Designing a minibinder against a bacterial ABC transporter ATP-binding protein

The surface this binder covers, on a bacterial ABC transporter ATP-binding protein, is built mainly from helices and loops. It mixes aromatic and aliphatic side chains with acidic and other polar groups.

The target sequence is: MSHHIVELKDVTYTYPDQTEALRGLSVRITHGESVAIVGANGSGKTTLLSHLIGVLFPTSGSINIGGYPVTKKTLPHVRRAVGMVFQNSDDQLFMPTVYDDVAFGPLNLGLPPEEVDARVIASLTTVGALHLKDRTPYRLSGGQKRSVAIATVLAMDPCILVMDEPTAGLDPAARRQLINLLKTFEHTKIIATHDLDLVLDLCARTVVLSAGTVIADGPTLDIFNNEELLNKAHLEKPFRMQGCPICHPPKR

The starting design, a helical minibinder of 64 residues, is: MDKFEEFVEILEEFKDKLDDEEAIEEMIEKLEKRGFSKKRLLILLSKLPENMLEYLIKRRKKRR

The two are predicted to dock like this:
Amino acid sequence: MSHHIVELKDVTYTYPDQTEALRGLSVRITHGESVAIVGANGSGKTTLLSHLIGVLFPTSGSINIGGYPVTKKTLPHVRRAVGMVFQNSDDQLFMPTVYDDVAFGPLNLGLPPEEVDARVIASLTTVGALHLKDRTPYRLSGGQKRSVAIATVLAMDPCILVMDEPTAGLDPAARRQLINLLKTFEHTKIIATHDLDLVLDLCARTVVLSAGTVIADGPTLDIFNNEELLNKAHLEKPFRMQGCPICHPPKR
Amino acid sequence: MDKFEEFVEILEEFKDKLDDEEAIEEMIEKLEKRGFSKKRLLILLSKLPENMLEYLIKRRKKRR
Repeated sequence: MSHHIVELKDVTYTYPDQTEALRGLSVRITHGESVAIVGANGSGKTTLLSHLIGVLFPTSGSINIGGYPVTKKTLPHVRRAVGMVFQNSDDQLFMPTVYDDVAFGPLNLGLPPEEVDARVIASLTTVGALHLKDRTPYRLSGGQKRSVAIATVLAMDPCILVMDEPTAGLDPAARRQLINLLKTFEHTKIIATHDLDLVLDLCARTVVLSAGTVIADGPTLDIFNNEELLNKAHLEKPFRMQGCPICHPPKR
Repeated sequence: MDKFEEFVEILEEFKDKLDDEEAIEEMIEKLEKRGFSKKRLLILLSKLPENMLEYLIKRRKKRR
């Protein structure tokens, strides 16, 4: 079995309108890493994540997840291995109750009723949402919806968590609560975000995308201390790394 | 009609085709036209096992 749970080799992708969204992208991620994918809008973040879940396939190059190439024939394996938490742009929850939404994936795996129930209870407990199990999902707060969406993913027992802007639209308390929850997860995590203070809390490694390519891949602190790189990528330092203008310490 | 009822109606349309991957893709496209997230459905569905359909039918009957 490969040491890398995710391997992209020279991946290109051109949309039907001829936009080259990925232009020879290579990334290797090992088991248990928490990796941030950062970059400006249009850098290829969403296109990259769509490839990891088998919604898009490379124009050229290859993708391996868990030792399996990502192809039309291997999609059932890929989709069980990768759990994705979407940004709140689509209707993610549609069942009559929270319980039913979390149960949906395990039911699709064909698990017996007692195991489905156990997974629902465990997943909702993990995200602190067990008390919501009988509630109607669309009446939940944004933070509650995010927690339940994570529970629907955890109930599938994936190897890899993929998250697209997981703090978008959350108030500060809900954002902190989510970050603290994600810190407890031992999964391989791939987080696409422009919230660089989130990255400082969760991801020891950062991959910087620009114009469909990887322009840096390394320790998060080294990436964020490289002002030339951040400027090239149209990113600002995280707020917590910006010094006071009056009391700014000398360069070390 | 609520989203759960729409979901079950479309699944019942395809109930005799649940082991056909092309039919499942057609079902997912119909669900997308009704406002369901195609990306989420593609991740959650590799095929539709009989126990999932039976669960959904029982759940709908309890709601009446």

The binder's first helix lies against target Phe94, Met95 and Pro96, its third reaches from target Val55 and Phe86 to Phe104, and its fourth runs past target Asp100 and Leu107. All structures and binding outcomes here are computed, and none has been measured. Each trial makes substitutions in the best design so far and is judged against it.

Trial 1 changes binder Lys3, which forms a salt bridge from the first helix to target Asp91, to Gln. Predicted binding is reduced, and the variant cannot be placed reliably on the target. A neutral amide probably cannot replace the lost charge pairing.

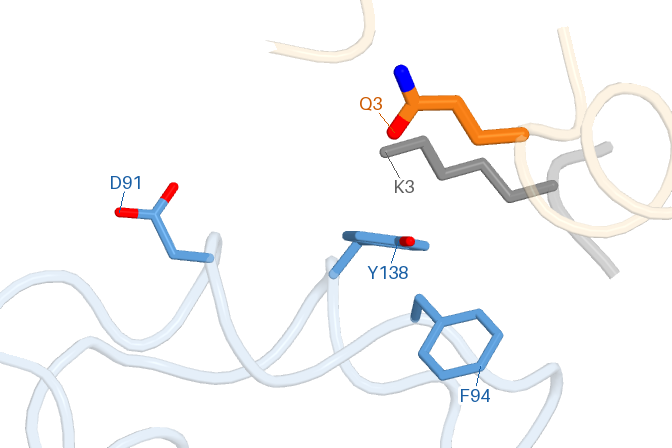
Lys3 to Gln, with the old side chain in gray, the new one in orange, and target Asp91, Phe94 and Tyr138 in blue. The close-ups each come from a single predicted structure, whose polar contacts are dashed; the text follows the consensus of the predictions, so the two can differ.

Trial 2 takes Phe36 to Tyr, in a binder loop that rests against target Phe94. The substitution is expected to hurt, and the binder's position becomes uncertain. The added hydroxyl may be hard to accommodate in a nonpolar contact.

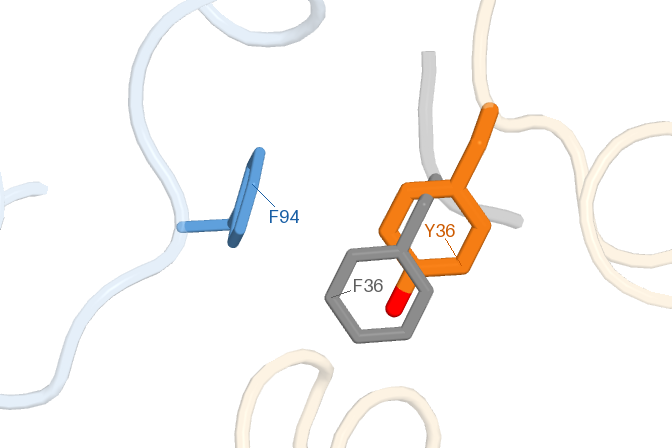
Phe36 to Tyr beside target Phe94.

Trial 3 changes the next loop residue, Ser37, to Asn. The serine only grazes target Asp91. Predicted binding is greatly improved, and this becomes the best design so far. Asn37 lies against Asp91 and hydrogen bonds to it, suggesting that the longer side chain brings a donor within reach of the carboxylate.

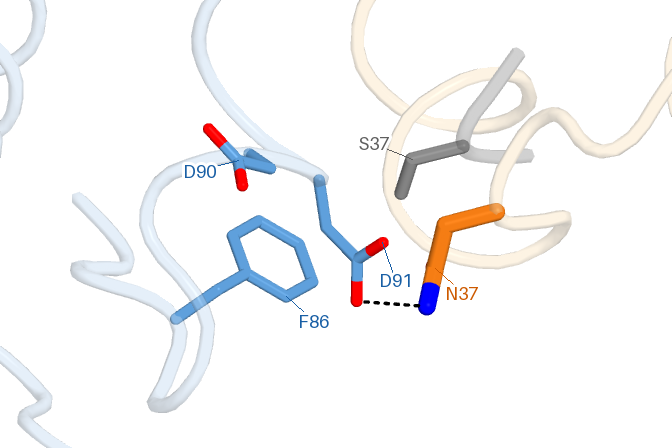
Ser37 to Asn near target Phe86, Asp90 and Asp91.

Trial 4 combines Asn37 to Ser, Leu44 to Gly and Arg59 to His. Asn37 bonds to target Asp91, Leu44 touches target Phe94 and Phe104, and Arg59 forms a salt bridge with target Asp100. The variant is expected to be a much weaker binder, and no dependable complex emerges. Any of the three could be responsible; glycine both removes a hydrophobic side chain and tends to loosen a helix.

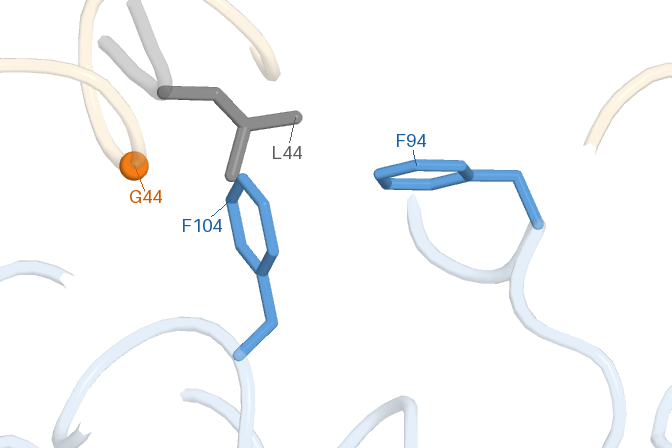
Leu44 to Gly with target Phe94 and Phe104.

Trial 5 pairs Ile43 to Leu, in the third helix, with Pro49 to Thr, in the following loop. Ile43 contacts target Ile53 and Phe86, and Pro49 meets target Asn108. Predicted binding is essentially unchanged, and neither substitution is kept. Leu43 retains both partners and adds target Arg79, while Thr49 makes a backbone hydrogen bond to Asn108. These seem to be roughly equivalent ways of covering the surface.

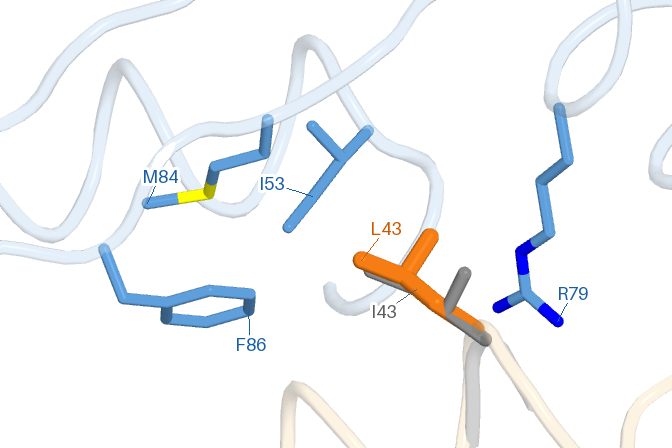
Ile43 to Leu among target Ile53, Arg79, Met84 and Phe86.

Trial 6 changes Leu42 to Asp, Leu44 to Val and Met52 to Ser. Leu42 touches target Val55, Leu44 meets target Phe94 and Phe104, and Met52 covers target Phe104, Leu107 and Asn108. The set is predicted to destabilize the complex severely, leaving no trustworthy placement. Shrinking or charging these hydrophobic side chains together probably gives up too much nonpolar contact.

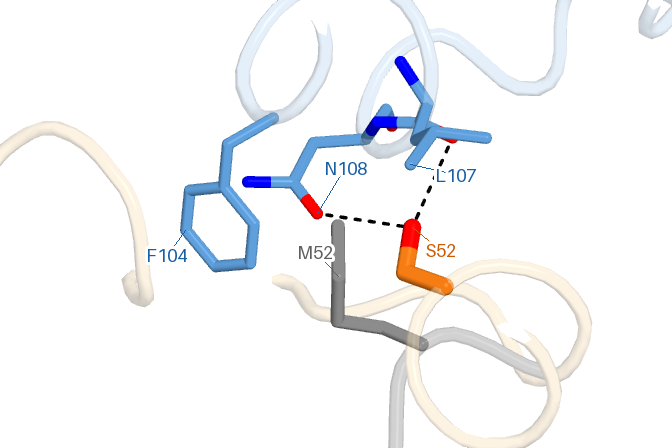
Met52 to Ser with target Phe104, Leu107 and Asn108.

Trial 7 takes Phe7 to Gln and Arg63 to Val. Phe7, in the first helix, sits against target Phe94 and Phe104, and Arg63, in the fourth, against target Pro96. Predicted binding is sharply reduced, with no reliable bound arrangement. Losing the aromatic contact is a plausible cause, though the substitutions are not tested separately.

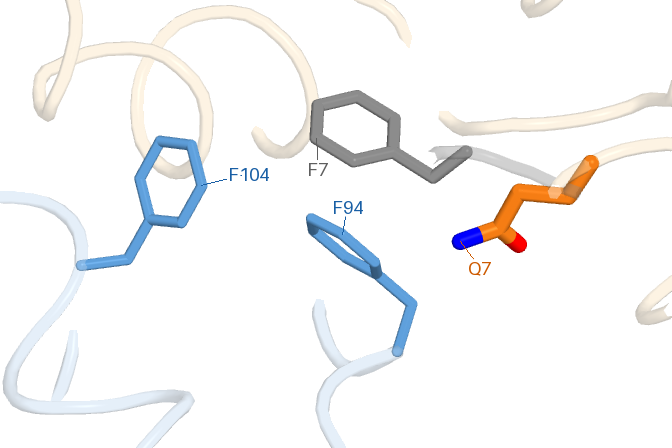
Phe7 to Gln, laid onto the earlier design's pose, with target Phe94 and Phe104.

Trial 8 changes Leu42 to Ala and Ser46 to Asn. Leu42 contacts target Val55 and makes a backbone hydrogen bond to target Arg79, which loop residue Ser46 only brushes. The result is inferior by the score. Ala42 keeps the backbone bond but loses Val55, and Asn46 scarcely reaches target Pro76 and Arg79. Alanine is probably too short for this spot.

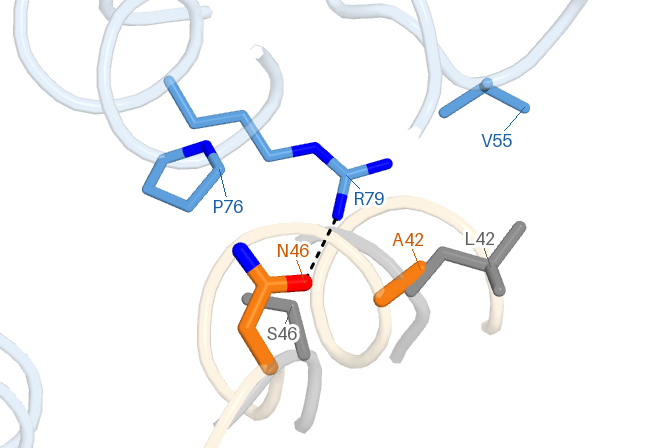
Leu42 to Ala and Ser46 to Asn near target Val55, Pro76 and Arg79.

Trial 9 pairs Phe4 to Val with Lys47 to His. Phe4 lies on target Met95 and Pro96, and loop residue Lys47 makes a backbone hydrogen bond to target Asn108. The pair is expected to hurt badly, and its contacts cannot be assigned with confidence. Since histidine offers the same backbone groups, the missing phenyl ring is the likelier cause.

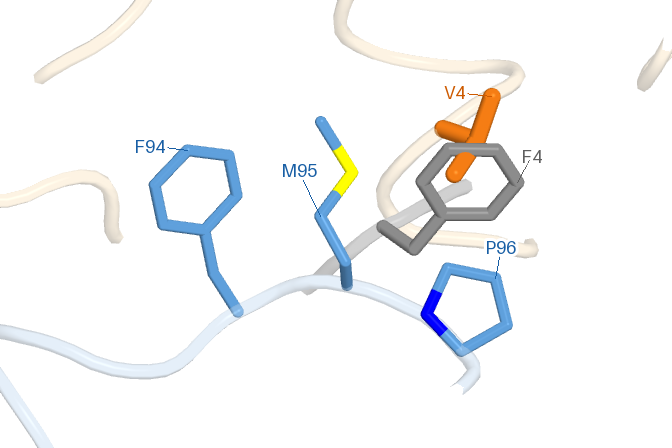
Phe4 to Val beside target Phe94, Met95 and Pro96.

Trial 10 changes only Lys39 to Ile. This third-helix lysine hydrogen bonds to target Ser50 and lies along target Val55 and Phe86. Predicted binding is reduced. Ile39 keeps both nonpolar contacts but cannot bond to Ser50, which suggests that a polar tip matters here.

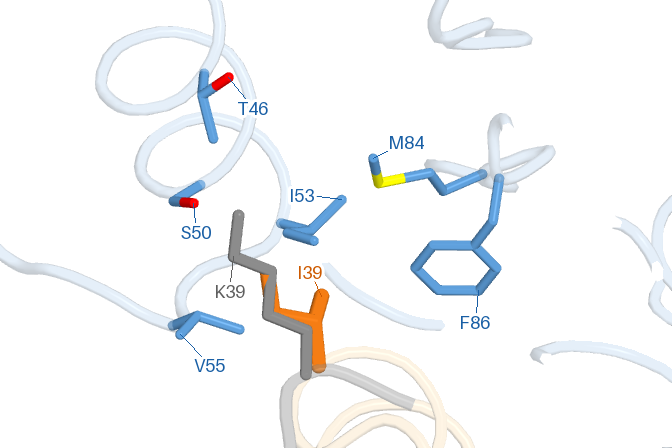
Lys39 to Ile among target Ser50, Val55, Phe86 and their neighbors.

Trial 11 combines Phe36 to Ile, Asn37 to Tyr and Lys39 to Leu. On the target, Phe36 touches Phe94, Asn37 bonds to Asp91, and Lys39 bonds to Ser50. This variant is far inferior by the score and has no clear position on the target. Disturbing neighboring hydrogen bonds and an aromatic contact at once may explain the size of the drop.

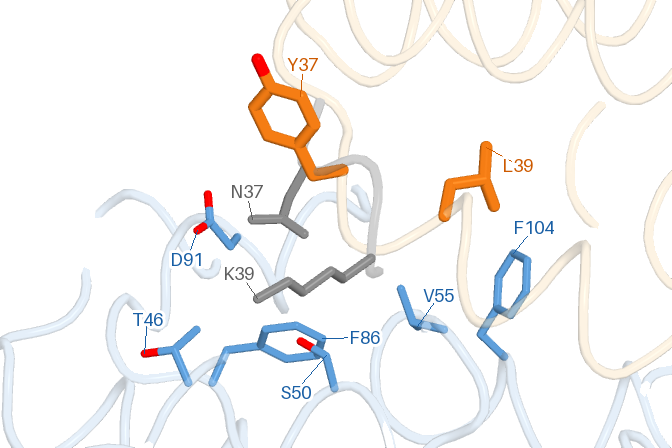
Lys39 to Leu and Asn37 to Tyr, laid onto the earlier design's pose, near target Ser50, Val55, Phe86 and Asp91.

Trial 12 changes Lys39 to Glu, Leu42 to Ile and Tyr55 to Arg. Lys39 bonds to target Ser50, Leu42 meets target Val55 and Arg79, and binder Tyr55 bonds to target Asp100 while touching target Leu107. The variant is expected to be a stronger binder, and all three substitutions carry forward. Glu39 keeps the Ser50 bond and the contacts with target Val55 and Phe86, so hydrogen bonding seems to matter more there than positive charge. Ile42 retains only target Val55, and Arg55 only Leu107. Elsewhere, binder Phe4 gains a backbone-to-backbone hydrogen bond with target Phe94, and binder Arg59 reaches target Pro96. The binder may sit more snugly, but no single substitution can be credited.

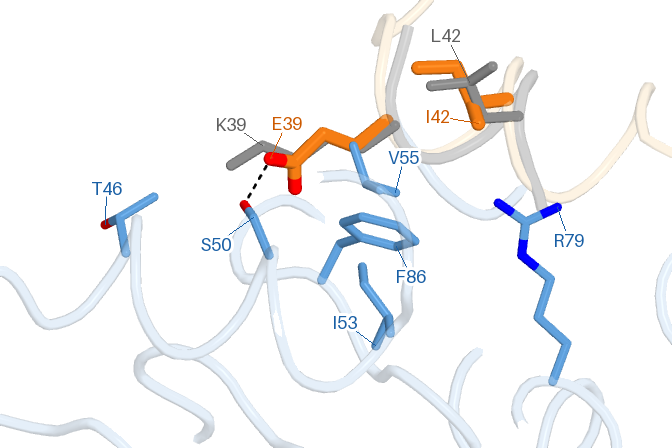
Lys39 to Glu and Leu42 to Ile with target Ser50, Val55, Arg79 and Phe86.

Trial 13 takes Glu39 to Trp, Ile42 to Met and Arg55 to Lys, replacing residues that engage target Ser50, Val55 and Leu107, respectively. The combination is predicted to destabilize the complex. Trp39 spreads over target Thr46, Ser50, Val55 and Phe86 without the hydrogen bond. Met42 adds a backbone bond to target Arg79, while Lys55 nearly loses Leu107. The added bulk apparently does not repay those losses.

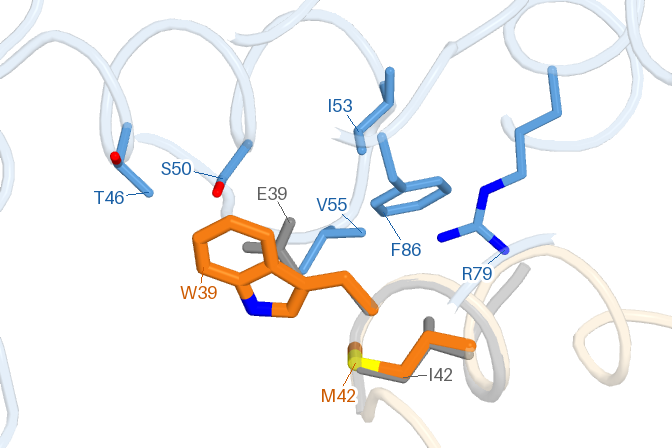
Glu39 to Trp and Ile42 to Met near target Thr46, Ser50, Val55, Arg79 and Phe86.

Trial 14 changes Glu39 to Met, Met52 to Leu and Arg55 to Tyr. Glu39 bonds to target Ser50, Met52 covers target Phe104, Leu107 and Asn108, and Arg55 also touches Leu107. Predicted binding is reduced. Leu52 keeps the same partners and Tyr55 regains target Asp100, though binder Arg59 loses target Pro96. Met39 contacts target Ile53, Val55, Met84 and Phe86 but lacks the Ser50 bond, again a likely contributor.

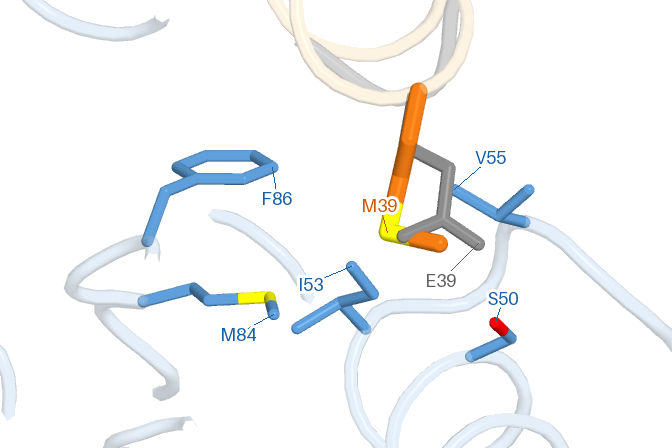
Glu39 to Met among target Ser50, Ile53, Val55, Met84 and Phe86.

Trial 15 changes Leu44 to Arg, where the third helix meets target Phe94 and Phe104. A much weaker binder is expected. Arg44 keeps Phe104 and gains a salt bridge to target Asp101 and a backbone bond to target Asn108, but it leaves Phe94. Binder Lys3, Phe4 and Asn37 also lose their hydrogen bonds to target Asp90, Phe94 and Asp91, respectively. A charge in this aromatic patch seems to shift the binder, costing more than the new bonds return.

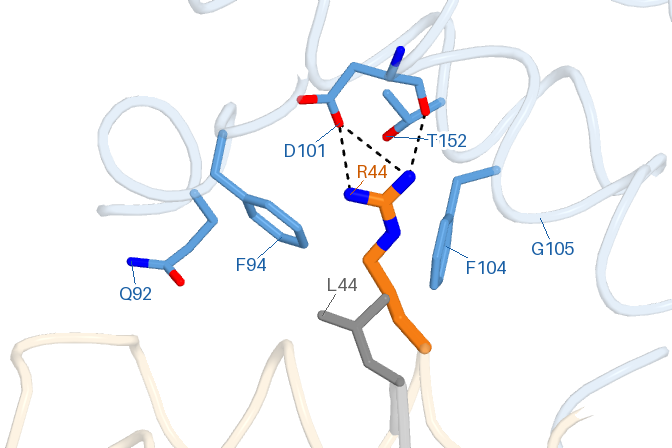
Leu44 to Arg with target Phe94, Asp101, Phe104 and nearby residues.

Trial 16 pairs Glu6 to Ile with Arg40 to Phe. Glu6, in the first helix, has no lasting target contact. Arg40, in the third, touches target Phe86 and Gln92 and bonds to the Gln92 backbone. The pair is predicted to stabilize the complex, and both are kept. Phe40 gives up that bond but nestles among target Phe86, Asp91, Gln92 and Phe94, while Ile6 still has no steady partner. Among other shifts, binder Arg55 gains a hydrogen bond to target Asn108, and binder Met52 withdraws from target Leu107 and Asn108. Aromatic packing is the likely benefit, though an indirect effect of Ile6 cannot be excluded.

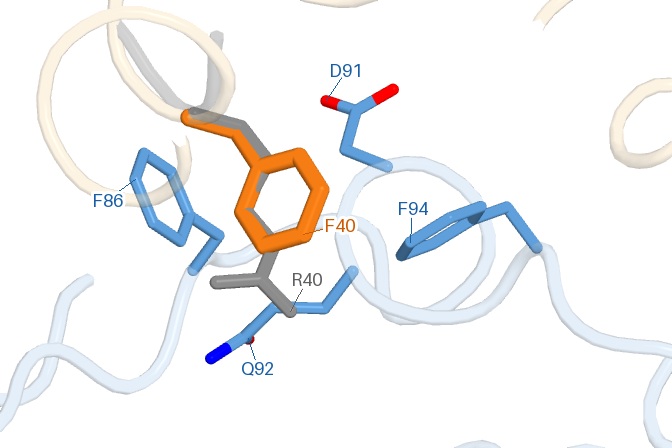
Arg40 to Phe among target Phe86, Asp91, Gln92 and Phe94.

Trial 17 changes Ile24 to Val, Lys33 to Ala and Pro49 to Thr. The first two sit in the second helix without steady target contacts, and Pro49 rests on target Asn108. The set is expected to hurt. Thr49 and binder Lys47 make backbone bonds to Asn108, but binder Arg55 loses its bond there, and binder Arg59 loses its packing against target Asp100. These trades do not clearly explain the result. Since Thr49 is tolerated in trial 5, the second-helix substitutions may be affecting the binder's own fold.

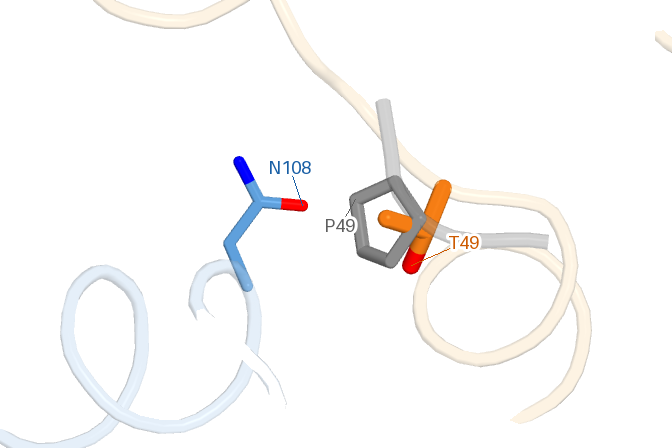
Pro49 to Thr beside target Asn108.

The best design overall comes from trial 16, and its predicted binding is greatly improved over the start, with a confidently modelled interface. It carries Glu6 to Ile, Ser37 to Asn, Lys39 to Glu, Arg40 to Phe, Leu42 to Ile and Tyr55 to Arg.

Its sequence is: MDKFEIFVEILEEFKDKLDDEEAIEEMIEKLEKRGFNKEFLIILLSKLPENMLERLIKRRKKRR

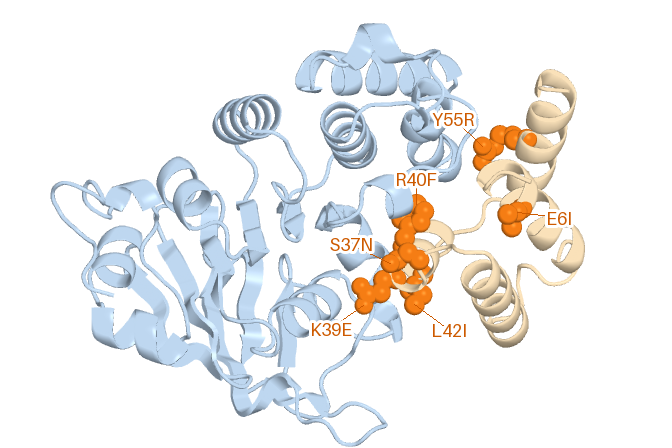
The final complex, with the target in pale blue, the binder in pale orange, and side chains that differ from the start as orange spheres.

Against this target, the predictions favor a hydrophobic center. Binder Phe7, Phe36, Phe40 and Leu44 gather around target Phe94, with Phe7, Leu44 and Met52 also covering target Phe104. Binder Phe4 lies on target Met95 and Pro96, and sizable aliphatic side chains at binder positions 42 and 43 cover the patch around target Val55.

Around that center, they favor well-placed polar groups: Asn at binder position 37 for target Asp91, the clearest single gain; Glu or Lys at 39 to hydrogen bond with target Ser50; and Lys rather than Gln at 3. Binder Arg59 supplies a salt bridge to target Asp100, although its value is not tested alone. The predictions disfavor Arg at 44, Tyr at 36, side chains at 39 that trade the hydrogen bond for packing, and combinations that shrink the central hydrophobic residues or make them polar.